Engineer: The target is a STAS domain-containing protein from Shewanella.

Target sequence: MKFIPLAHHNAAMVVLPSQVIMSQTATLRMAIIRQLESGSHRLVMDLSQVEYIDSSGLSILISVLKKAKQLGGDVVLLSPTPGVRALIELTRLHQIFTLFENREAACEYICSPAAAKAS

Starting minibinder: SDARRAIKEGFRDFLELLELILARFKRGKGRRSRRLVRALRRLIREVRRAREEAERNEDESEESLAREMARAQRRFEEFLRALARERRAD

In silico complex, binder last:
Amino acid sequence: MKFIPLAHHNAAMVVLPSQVIMSQTATLRMAIIRQLESGSHRLVMDLSQVEYIDSSGLSILISVLKKAKQLGGDVVLLSPTPGVRALIELTRLHQIFTLFENREAACEYICSPAAAKAS
Amino acid sequence: SDARRAIKEGFRDFLELLELILARFKRGKGRRSRRLVRALRRLIREVRRAREEAERNEDESEESLAREMARAQRRFEEFLRALARERRAD
Repeated sequence: MKFIPLAHHNAAMVVLPSQVIMSQTATLRMAIIRQLESGSHRLVMDLSQVEYIDSSGLSILISVLKKAKQLGGDVVLLSPTPGVRALIELTRLHQIFTLFENREAACEYICSPAAAKAS
Repeated sequence: SDARRAIKEGFRDFLELLELILARFKRGKGRRSRRLVRALRRLIREVRRAREEAERNEDESEESLAREMARAQRRFEEFLRALARERRAD
């Protein structure tokens, strides 16, 4: 898992590993929550390398979104692989998460302050 | 003890996921939708009971907690397979 700073000081990209499953979720959760609490309240979760995600992985995405919202930030998902996208759509979680296919669009969105809510 | 705490936090996270999914499906109509909602509510009750037992039983081993979580995840996978069958039938 890798953190990449973005143009806005409150924003970062999180590059998730190829598998996001129960054996890894405690470590992943701790690292992402630490990032949020250190000031990066607005996250782009890059799913482009994620080949498999289980219920523990989905739960981490929800927990991270909830924590970010509590801190006044946001979380968006970037480039889910076909299998992960199918799972997000099957569970209707695409109605909760904003999904992007374009990296630049995701970064522009997340670097826009919450007060700049236009449409 | 850190591992035990992480598993207990995992139960909380899983419940939050399940509640959000339930909210997405509660407005559905028809026999299939009601069946799926009932199955999801049953799973939520099971996970909630497992979490409450873990909170109450300080002596429960990491292995026992992990087994309870794995069992709950398998039932969620069964729910996902049922959802997938329903979507293909549409």

Analyst: All structures and outcomes here are computed predictions, plausible but unverified by measurement.

Engineer: The first round makes E9I, E16Q and R24L in binder helix 1. E9 and E16 form salt bridges with target R29 and K66, while R24 lies against target R92, Q95 and I96. Do these replacements cost any predicted binding?

Analyst: No, predicted binding improves, and this becomes the parent sequence. I9 rests on target R29, Q16 hydrogen-bonds to target S63 and K66, and L24 meets target R92, L93 and I96. Leucine plausibly suits that largely nonpolar patch, though no replacement can take the credit alone.

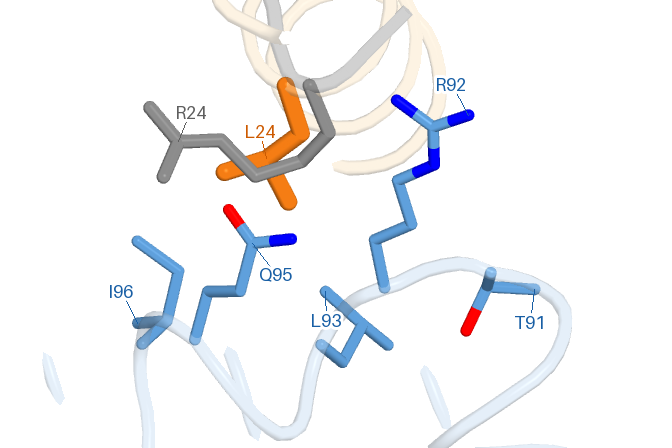
R24L near target R92, L93 and I96, with the old side chain gray, the new one orange and target residues blue. In every panel, a dashed line is a polar contact in that particular model; the text counts only contacts that most of the models share.

Engineer: Consider I21T, L24Y and F25E, plus A84S in helix 3. I21 touches target T91, L24 the patch around target L93, F25 target R92, and A84 target L90. Does this raise, lower or preserve modelled binding?

Analyst: It lowers predicted binding sharply. Y24 keeps only target R92, E25 has no stable partner, and T21 and S84 merely graze the surface. Making four nonpolar side chains more polar probably weakens the hydrophobic face.

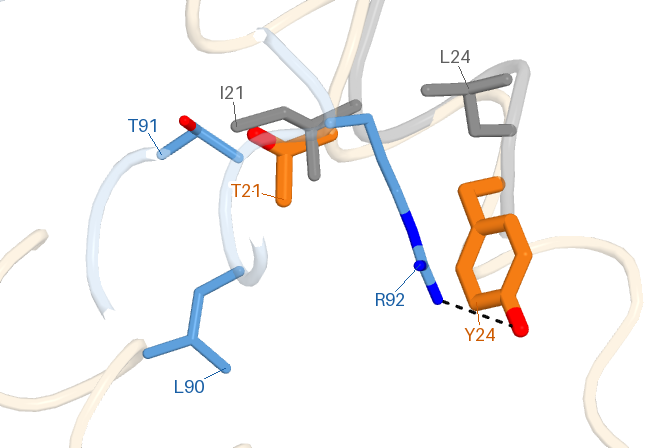
L24Y and I21T near target L90, T91 and R92, with the old binder overlaid on the new pose.

Engineer: Rank L17A, L20E, I21V and L24F together against the parent sequence. These helix 1 positions cover a target surface including L58, I62, T91, L93 and I96. Which is predicted to bind more strongly?

Analyst: The parent sequence, by a wide predicted margin. The variant has no reliable placement, so its contacts are unknown. Shrinking two side chains and putting a charge against nonpolar residues may undermine the interface core.

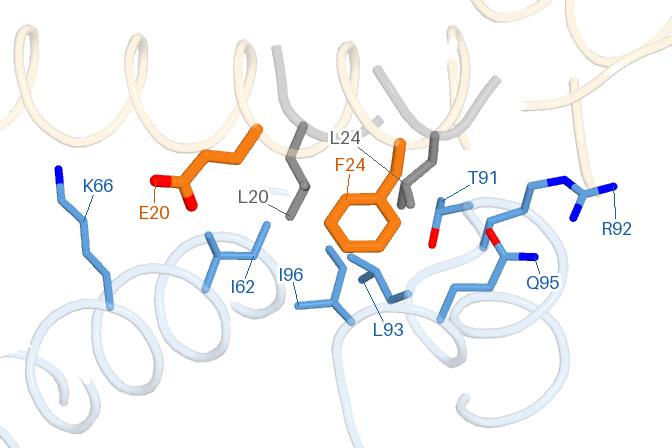
L24F and L20E with target I62, R92, L93 and I96.

Engineer: Take F14W, G28A and R87P. Binder F14 rests on target S55, loop residue G28 grazes target R92, and R87 in helix 3 sits near that same arginine. The claim is that this variant has better predicted binding. Agree or disagree?

Analyst: Disagree; it is predicted to bind far worse. W14 adds a hydrogen bond to target S55, while A28 and P87 make no lasting contact. The contacts explain little, but proline may disrupt helix 3, and the loop may need glycine's flexibility.

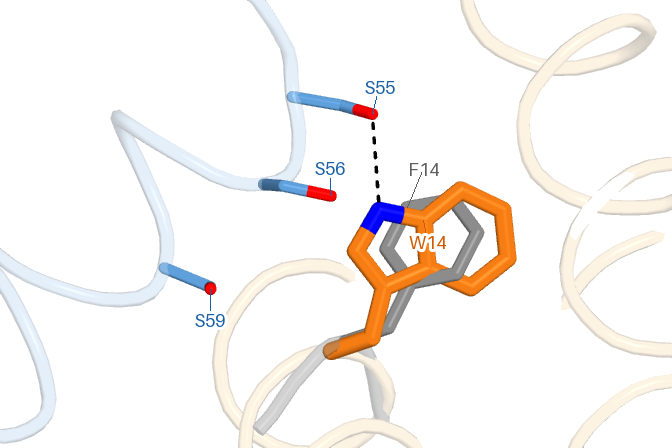
F14W beside target S55, S56 and S59.

Engineer: Binder F14 and F76 meet target S55 from helices 1 and 3, and E77 brushes target Y52. With F14N, F76N and E77I, is binding expected to be tighter?

Analyst: No, modelled binding is much weaker, and no dependable bound arrangement emerges. The two rings may support both the interface and the binder's fold, which small polar asparagines would do poorly.

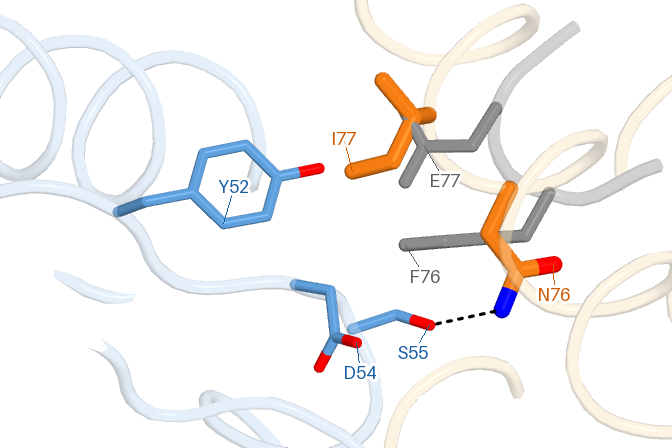
F76N and E77I with target Y52, D54 and S55.

Engineer: What is the net effect of L17Y, L24T and F25Y? L17 sits against target S55, L58 and S59, L24 against target R92, L93 and I96, and F25 against target R92.

Analyst: A large predicted loss. Y17 additionally reaches target L93, and Y25 hydrogen-bonds to target R92 and the L90 backbone, but T24 loses target L93 and I96. The new bonds apparently cannot offset lost nonpolar packing, which extends to binder L20, L80 and A84.

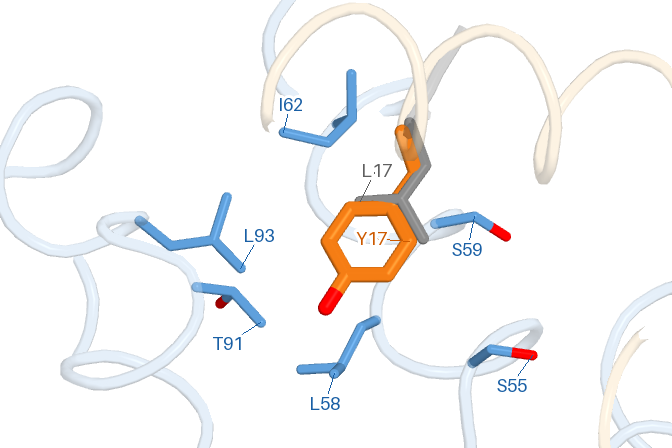
L17Y among target S55, L58, S59 and L93.

Engineer: L17F, L24Q and F25L alter those same contacts, and R87E reverses the binder charge near target R92. Does that cost anything?

Analyst: Yes, much of the predicted binding is lost. E87 forms a salt bridge with target R92, but F17 loses target S55, Q24 loses target L93, and L25 has no steady partner. Poorer packing along helix 1 probably outweighs the charge pair.

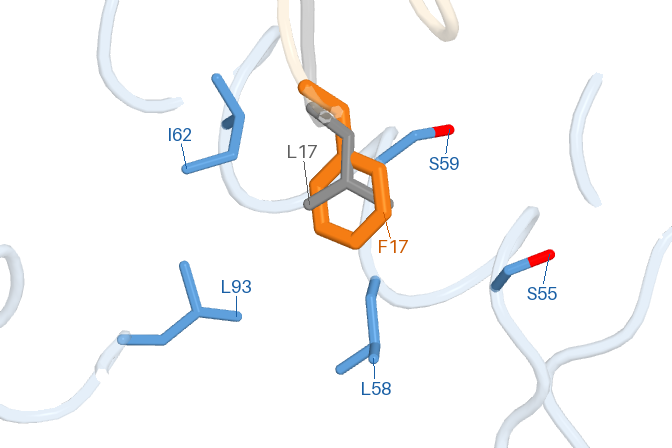
L17F near target S55, L58 and S59.

Engineer: Consider D13G, R27F and Q73N. In helix 1, D13 pairs with target R29 and hydrogen-bonds to target S63, and R27 skims target Q95. In helix 3, Q73 hydrogen-bonds to target S55 and S56. Does computed binding rise, fall or hold?

Analyst: It falls steeply in the prediction. N73 keeps both serine bonds, but G13 only grazes target S59 and F27 finds no partner. Glycine is a plausible cause, since it removes the salt bridge and tends to destabilize helices.

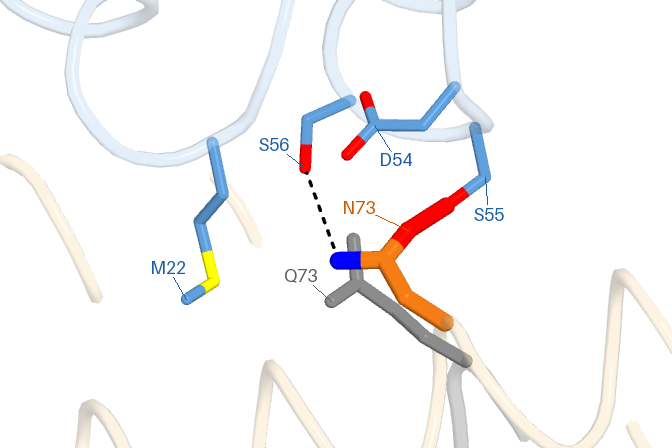
Q73N beside target M22, S55 and S56.

Engineer: Rank the variant with I9F, L24A, A84I and R87K against the parent sequence. I9 leans on target R29, L24 covers the target L93 patch, A84 meets target L90, and R87 lies near target R92.

Analyst: The parent sequence is predicted to bind more strongly. I84 still touches target L90, but F9 and K87 make no steady contact, and A24 keeps only target R92. Alanine is probably too short to cover the patch.

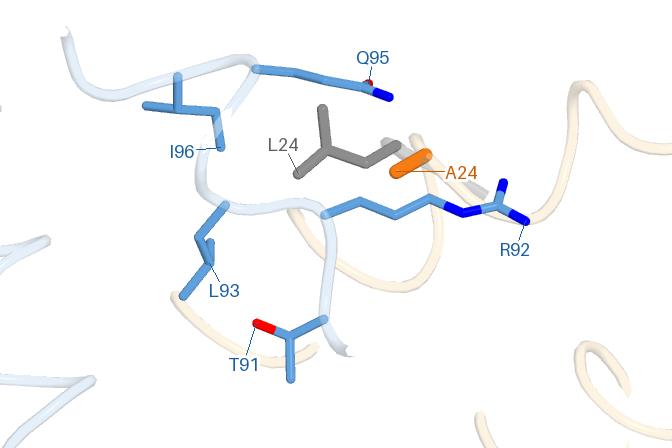
L24A facing target R92, L93 and I96.

Engineer: E77D, L83F and R87A all fall in helix 3, where E77 brushes target Y52, L83 rests on target L90 and R87 neighbors target R92. Would you agree that this variant is predicted to bind better?

Analyst: I disagree; it is expected to bind worse. F83 keeps target L90, and A87 touches nothing consistently. D77 hydrogen-bonds to target S55 but approaches target D54, so repulsion between the two acids may contribute.

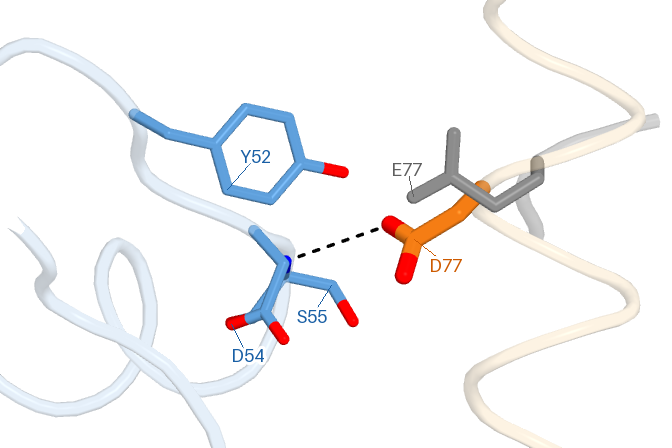
E77D near target Y52, D54 and S55.

Engineer: Do Q16D, F25L and Q73H tighten modelled binding? Q16 hydrogen-bonds to target S63 and K66, F25 lies on target R92, and Q73 bonds to target S55 and S56.

Analyst: No, predicted binding is essentially unchanged, so the parent sequence stays. D16 forms a salt bridge with target K66, and H73 bonds to both serines while reaching target M22. L25 lets go of target R92. Gains and losses may cancel, or each may be small.

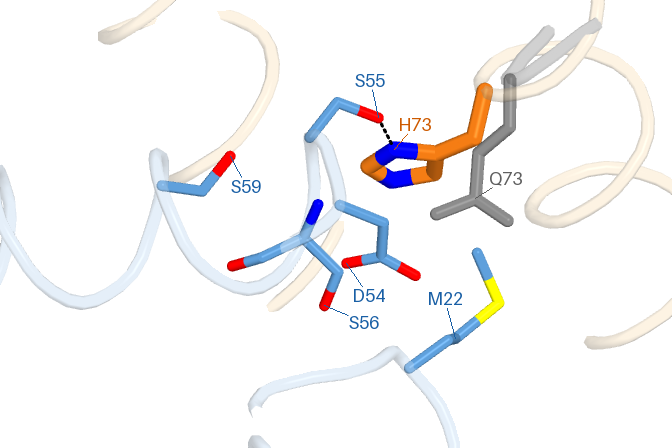
Q73H among target M22, S55 and S56.

Engineer: What is the net effect of I9L, F25L and L83Y? The old residues touch target R29, R92 and L90, respectively.

Analyst: A large loss in computed binding. L9 leaves target R29 and L25 hardly reaches target R92, while Y83 hydrogen-bonds to target R92 and the L90 backbone. Lost packing or a poorly accommodated tyrosine could matter, but the contacts don't explain so large a drop.

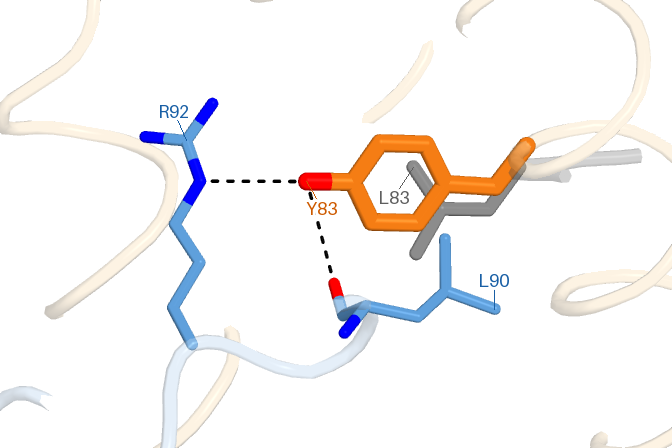
L83Y beside target L90 and R92.

Engineer: Is there a cost to L24M, Q73R and L80M? L24 covers the target L93 patch, Q73 bonds to target S55 and S56, and L80 in helix 3 contacts target L87 and L90.

Analyst: Yes, a heavy predicted cost. M24 loses target L93, while M80 adds target T91. R73 reaches target M22 but hydrogen-bonds only to target S55. All three side chains are longer and more flexible, and holding them in place may cost more than their contacts return.

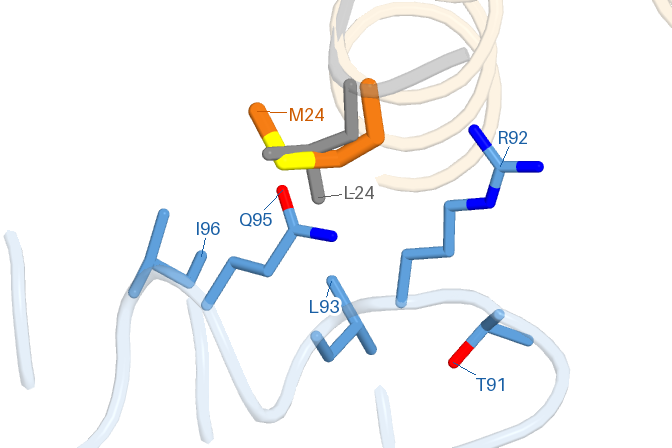
L24M near target R92, L93 and I96.

Engineer: Consider L20Y, L24F and L83N. Binder L20 and L24 share target L93 and I96, L20 also meets target I62, and L83 rests on target L90. Is computed binding raised, lowered or preserved?

Analyst: Lowered, according to the prediction. Y20 keeps only target I96, F24 shifts to target R92 and Q95, and N83 trades packing for a hydrogen bond to the target L90 backbone. Flat rings seem to fit the patch less well than branched leucines.

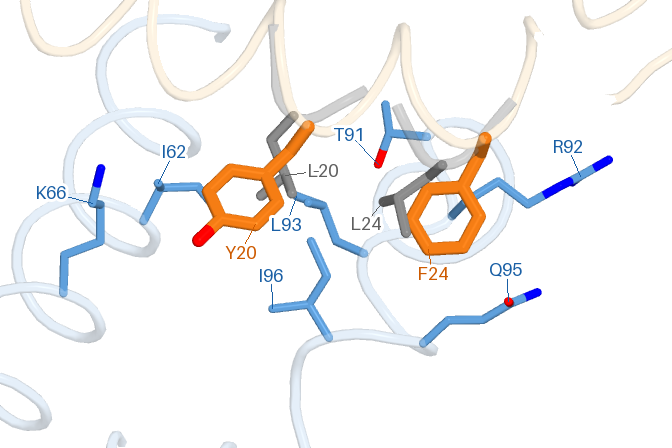
L24F and L20Y with target I62, R92, L93, Q95 and I96.

Engineer: Which is expected to bind more strongly, the parent sequence or a variant with A6I, L80F and R87W? A6 in helix 1 skims target A26 and R29, L80 contacts target L87 and L90, and binder R87 sits near target R92.

Analyst: The parent sequence is predicted to be far stronger. I6 gains target A26, but binder I9 loses target R29, and W87 has no stable partner. F80 gives up target L87 for T91, suggesting that the ring cannot sit where leucine does.

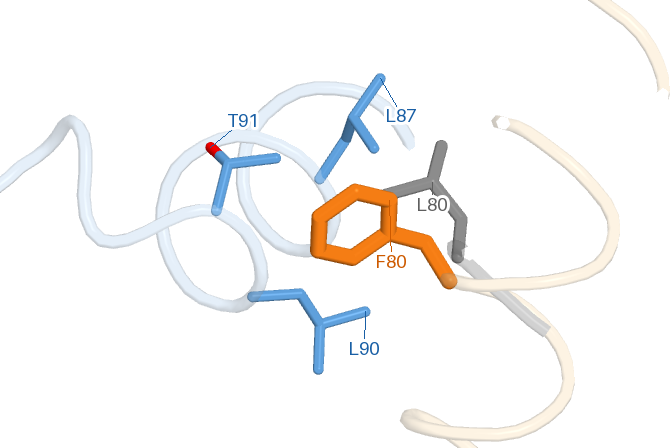
L80F beside target L87, L90 and T91.

Engineer: Take Q16D, L24K and L80W. Q16 bonds to target S63 and K66, L24 covers the target L93 patch, and L80 spans target L87 and L90. Agree or disagree that this is predicted to bind better?

Analyst: Disagree; modelled binding is far worse. D16 pairs with target K66, but K24 loses target L93 and W80 loses target L90. Since Q16D also appears in a neutral round, the two lost leucines are the likelier cause.

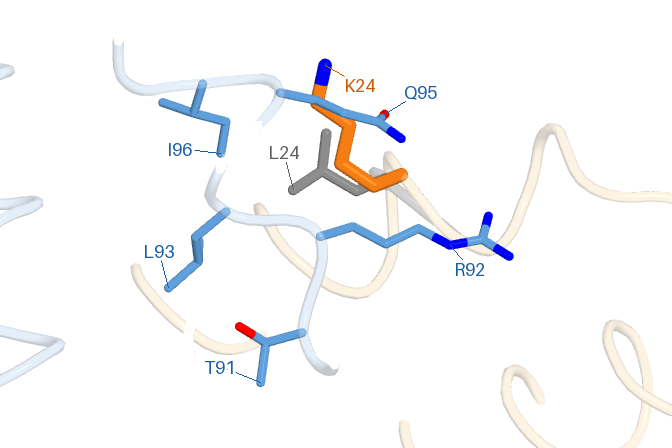
L24K near target R92, L93, Q95 and I96.

Engineer: Is computed binding tighter with Q16D, F25L and Q73M? Q16 bonds to target S63 and K66, F25 touches target R92, and Q73 bonds to target S55 and S56.

Analyst: No, it is predicted to stay about level, and the parent sequence is kept. D16 again pairs with target K66, and L25 only brushes target R92. M73 lies against target M22, D54 and S56, so packing may be able to stand in for hydrogen bonds here.

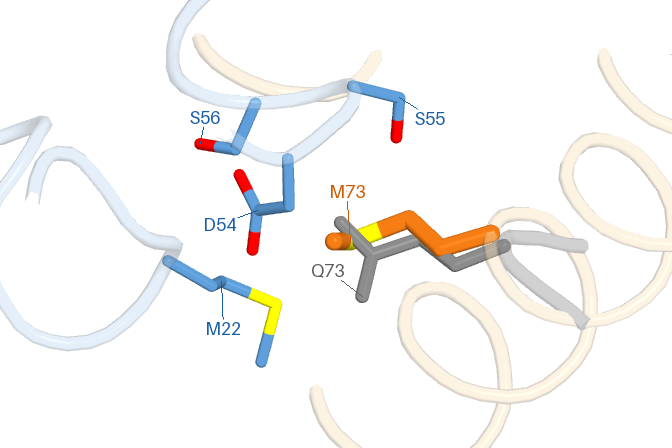
Q73M among target M22, D54 and S56.

Engineer: What is the net effect of I9N, L17F and Q73H? I9 leans on target R29, L17 on target S55, L58 and S59, and Q73 bonds to target S55 and S56.

Analyst: A net loss in predicted binding. N9 leaves target R29, F17 exchanges target S55 for I62, and H73 adds target M22. Binder L20 also loses target L93. As H73 appears tolerated earlier, suspicion falls on positions 9 and 17.

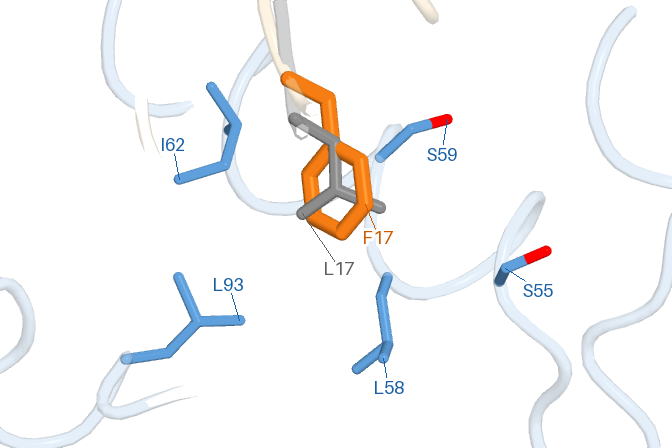
L17F near target L58, S59 and I62.

Engineer: Do Q16D, Q73H, R75K and R87E cost us anything? Q16 bonds to target S63 and K66, and Q73 to target S55 and S56. In helix 3, R75 has no steady target contact, and R87 sits near target R92.

Analyst: No, predicted binding improves, and this becomes the parent sequence. D16 and E87 form salt bridges with target K66 and R92. H73 fits against target M22, S55 and S56, hydrogen-bonding to S55, while K75 remains unengaged. Turning repulsion into attraction while keeping F25 and the helix 1 leucines may explain the gain, though no round isolates it.

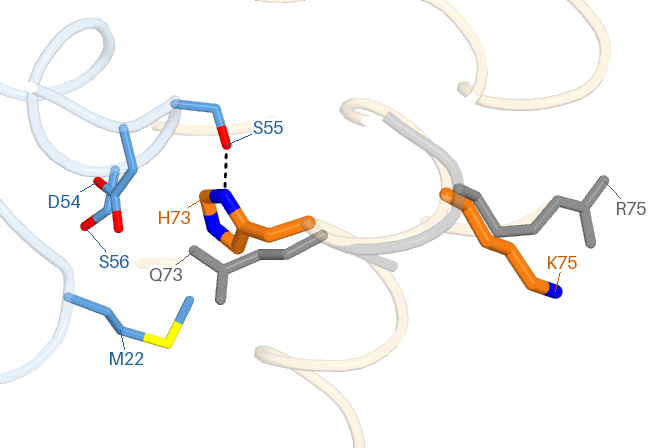
Q73H and R75K with target M22, D54, S55 and S56.

Engineer: Which design is best overall?

Analyst: That one, by predicted binding. Relative to the start, it carries E9I, E16D, R24L, Q73H, R75K and R87E.

Final sequence: SDARRAIKIGFRDFLDLLELILALFKRGKGRRSRRLVRALRRLIREVRRAREEAERNEDESEESLAREMARAHRKFEEFLRALAREERAD

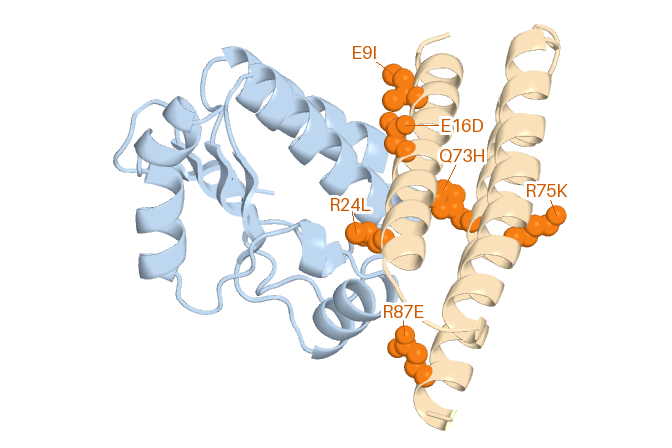
The whole final complex, with the target pale blue, the binder pale orange and side chains that differ from the start as orange spheres.

Engineer: What does this target want from a binder?

Analyst: The predictions favor an aliphatic core. In helix 1, binder L17, L20, I21 and L24 cover target L58, I62, T91, L93 and I96. In helix 3, binder L80, L83 and A84 gather around target L90. The favored design also keeps I9 against target R29, F25 against target R92 and F76 against target S55.

Around that core, they favor acids facing the target's positive charges: binder D13, D16 and E87 opposite target R29, K66 and R92. Binder position 73 seems more tolerant, accepting glutamine, histidine or methionine beside the target serines.

Because the replacements come in groups, these preferences are inferences. Still, the predictions argue against swapping core leucines for rings or for small, polar or charged side chains, and against putting glycine or proline into the helices. An added hydrogen bond or salt bridge is not expected to make up for lost core packing.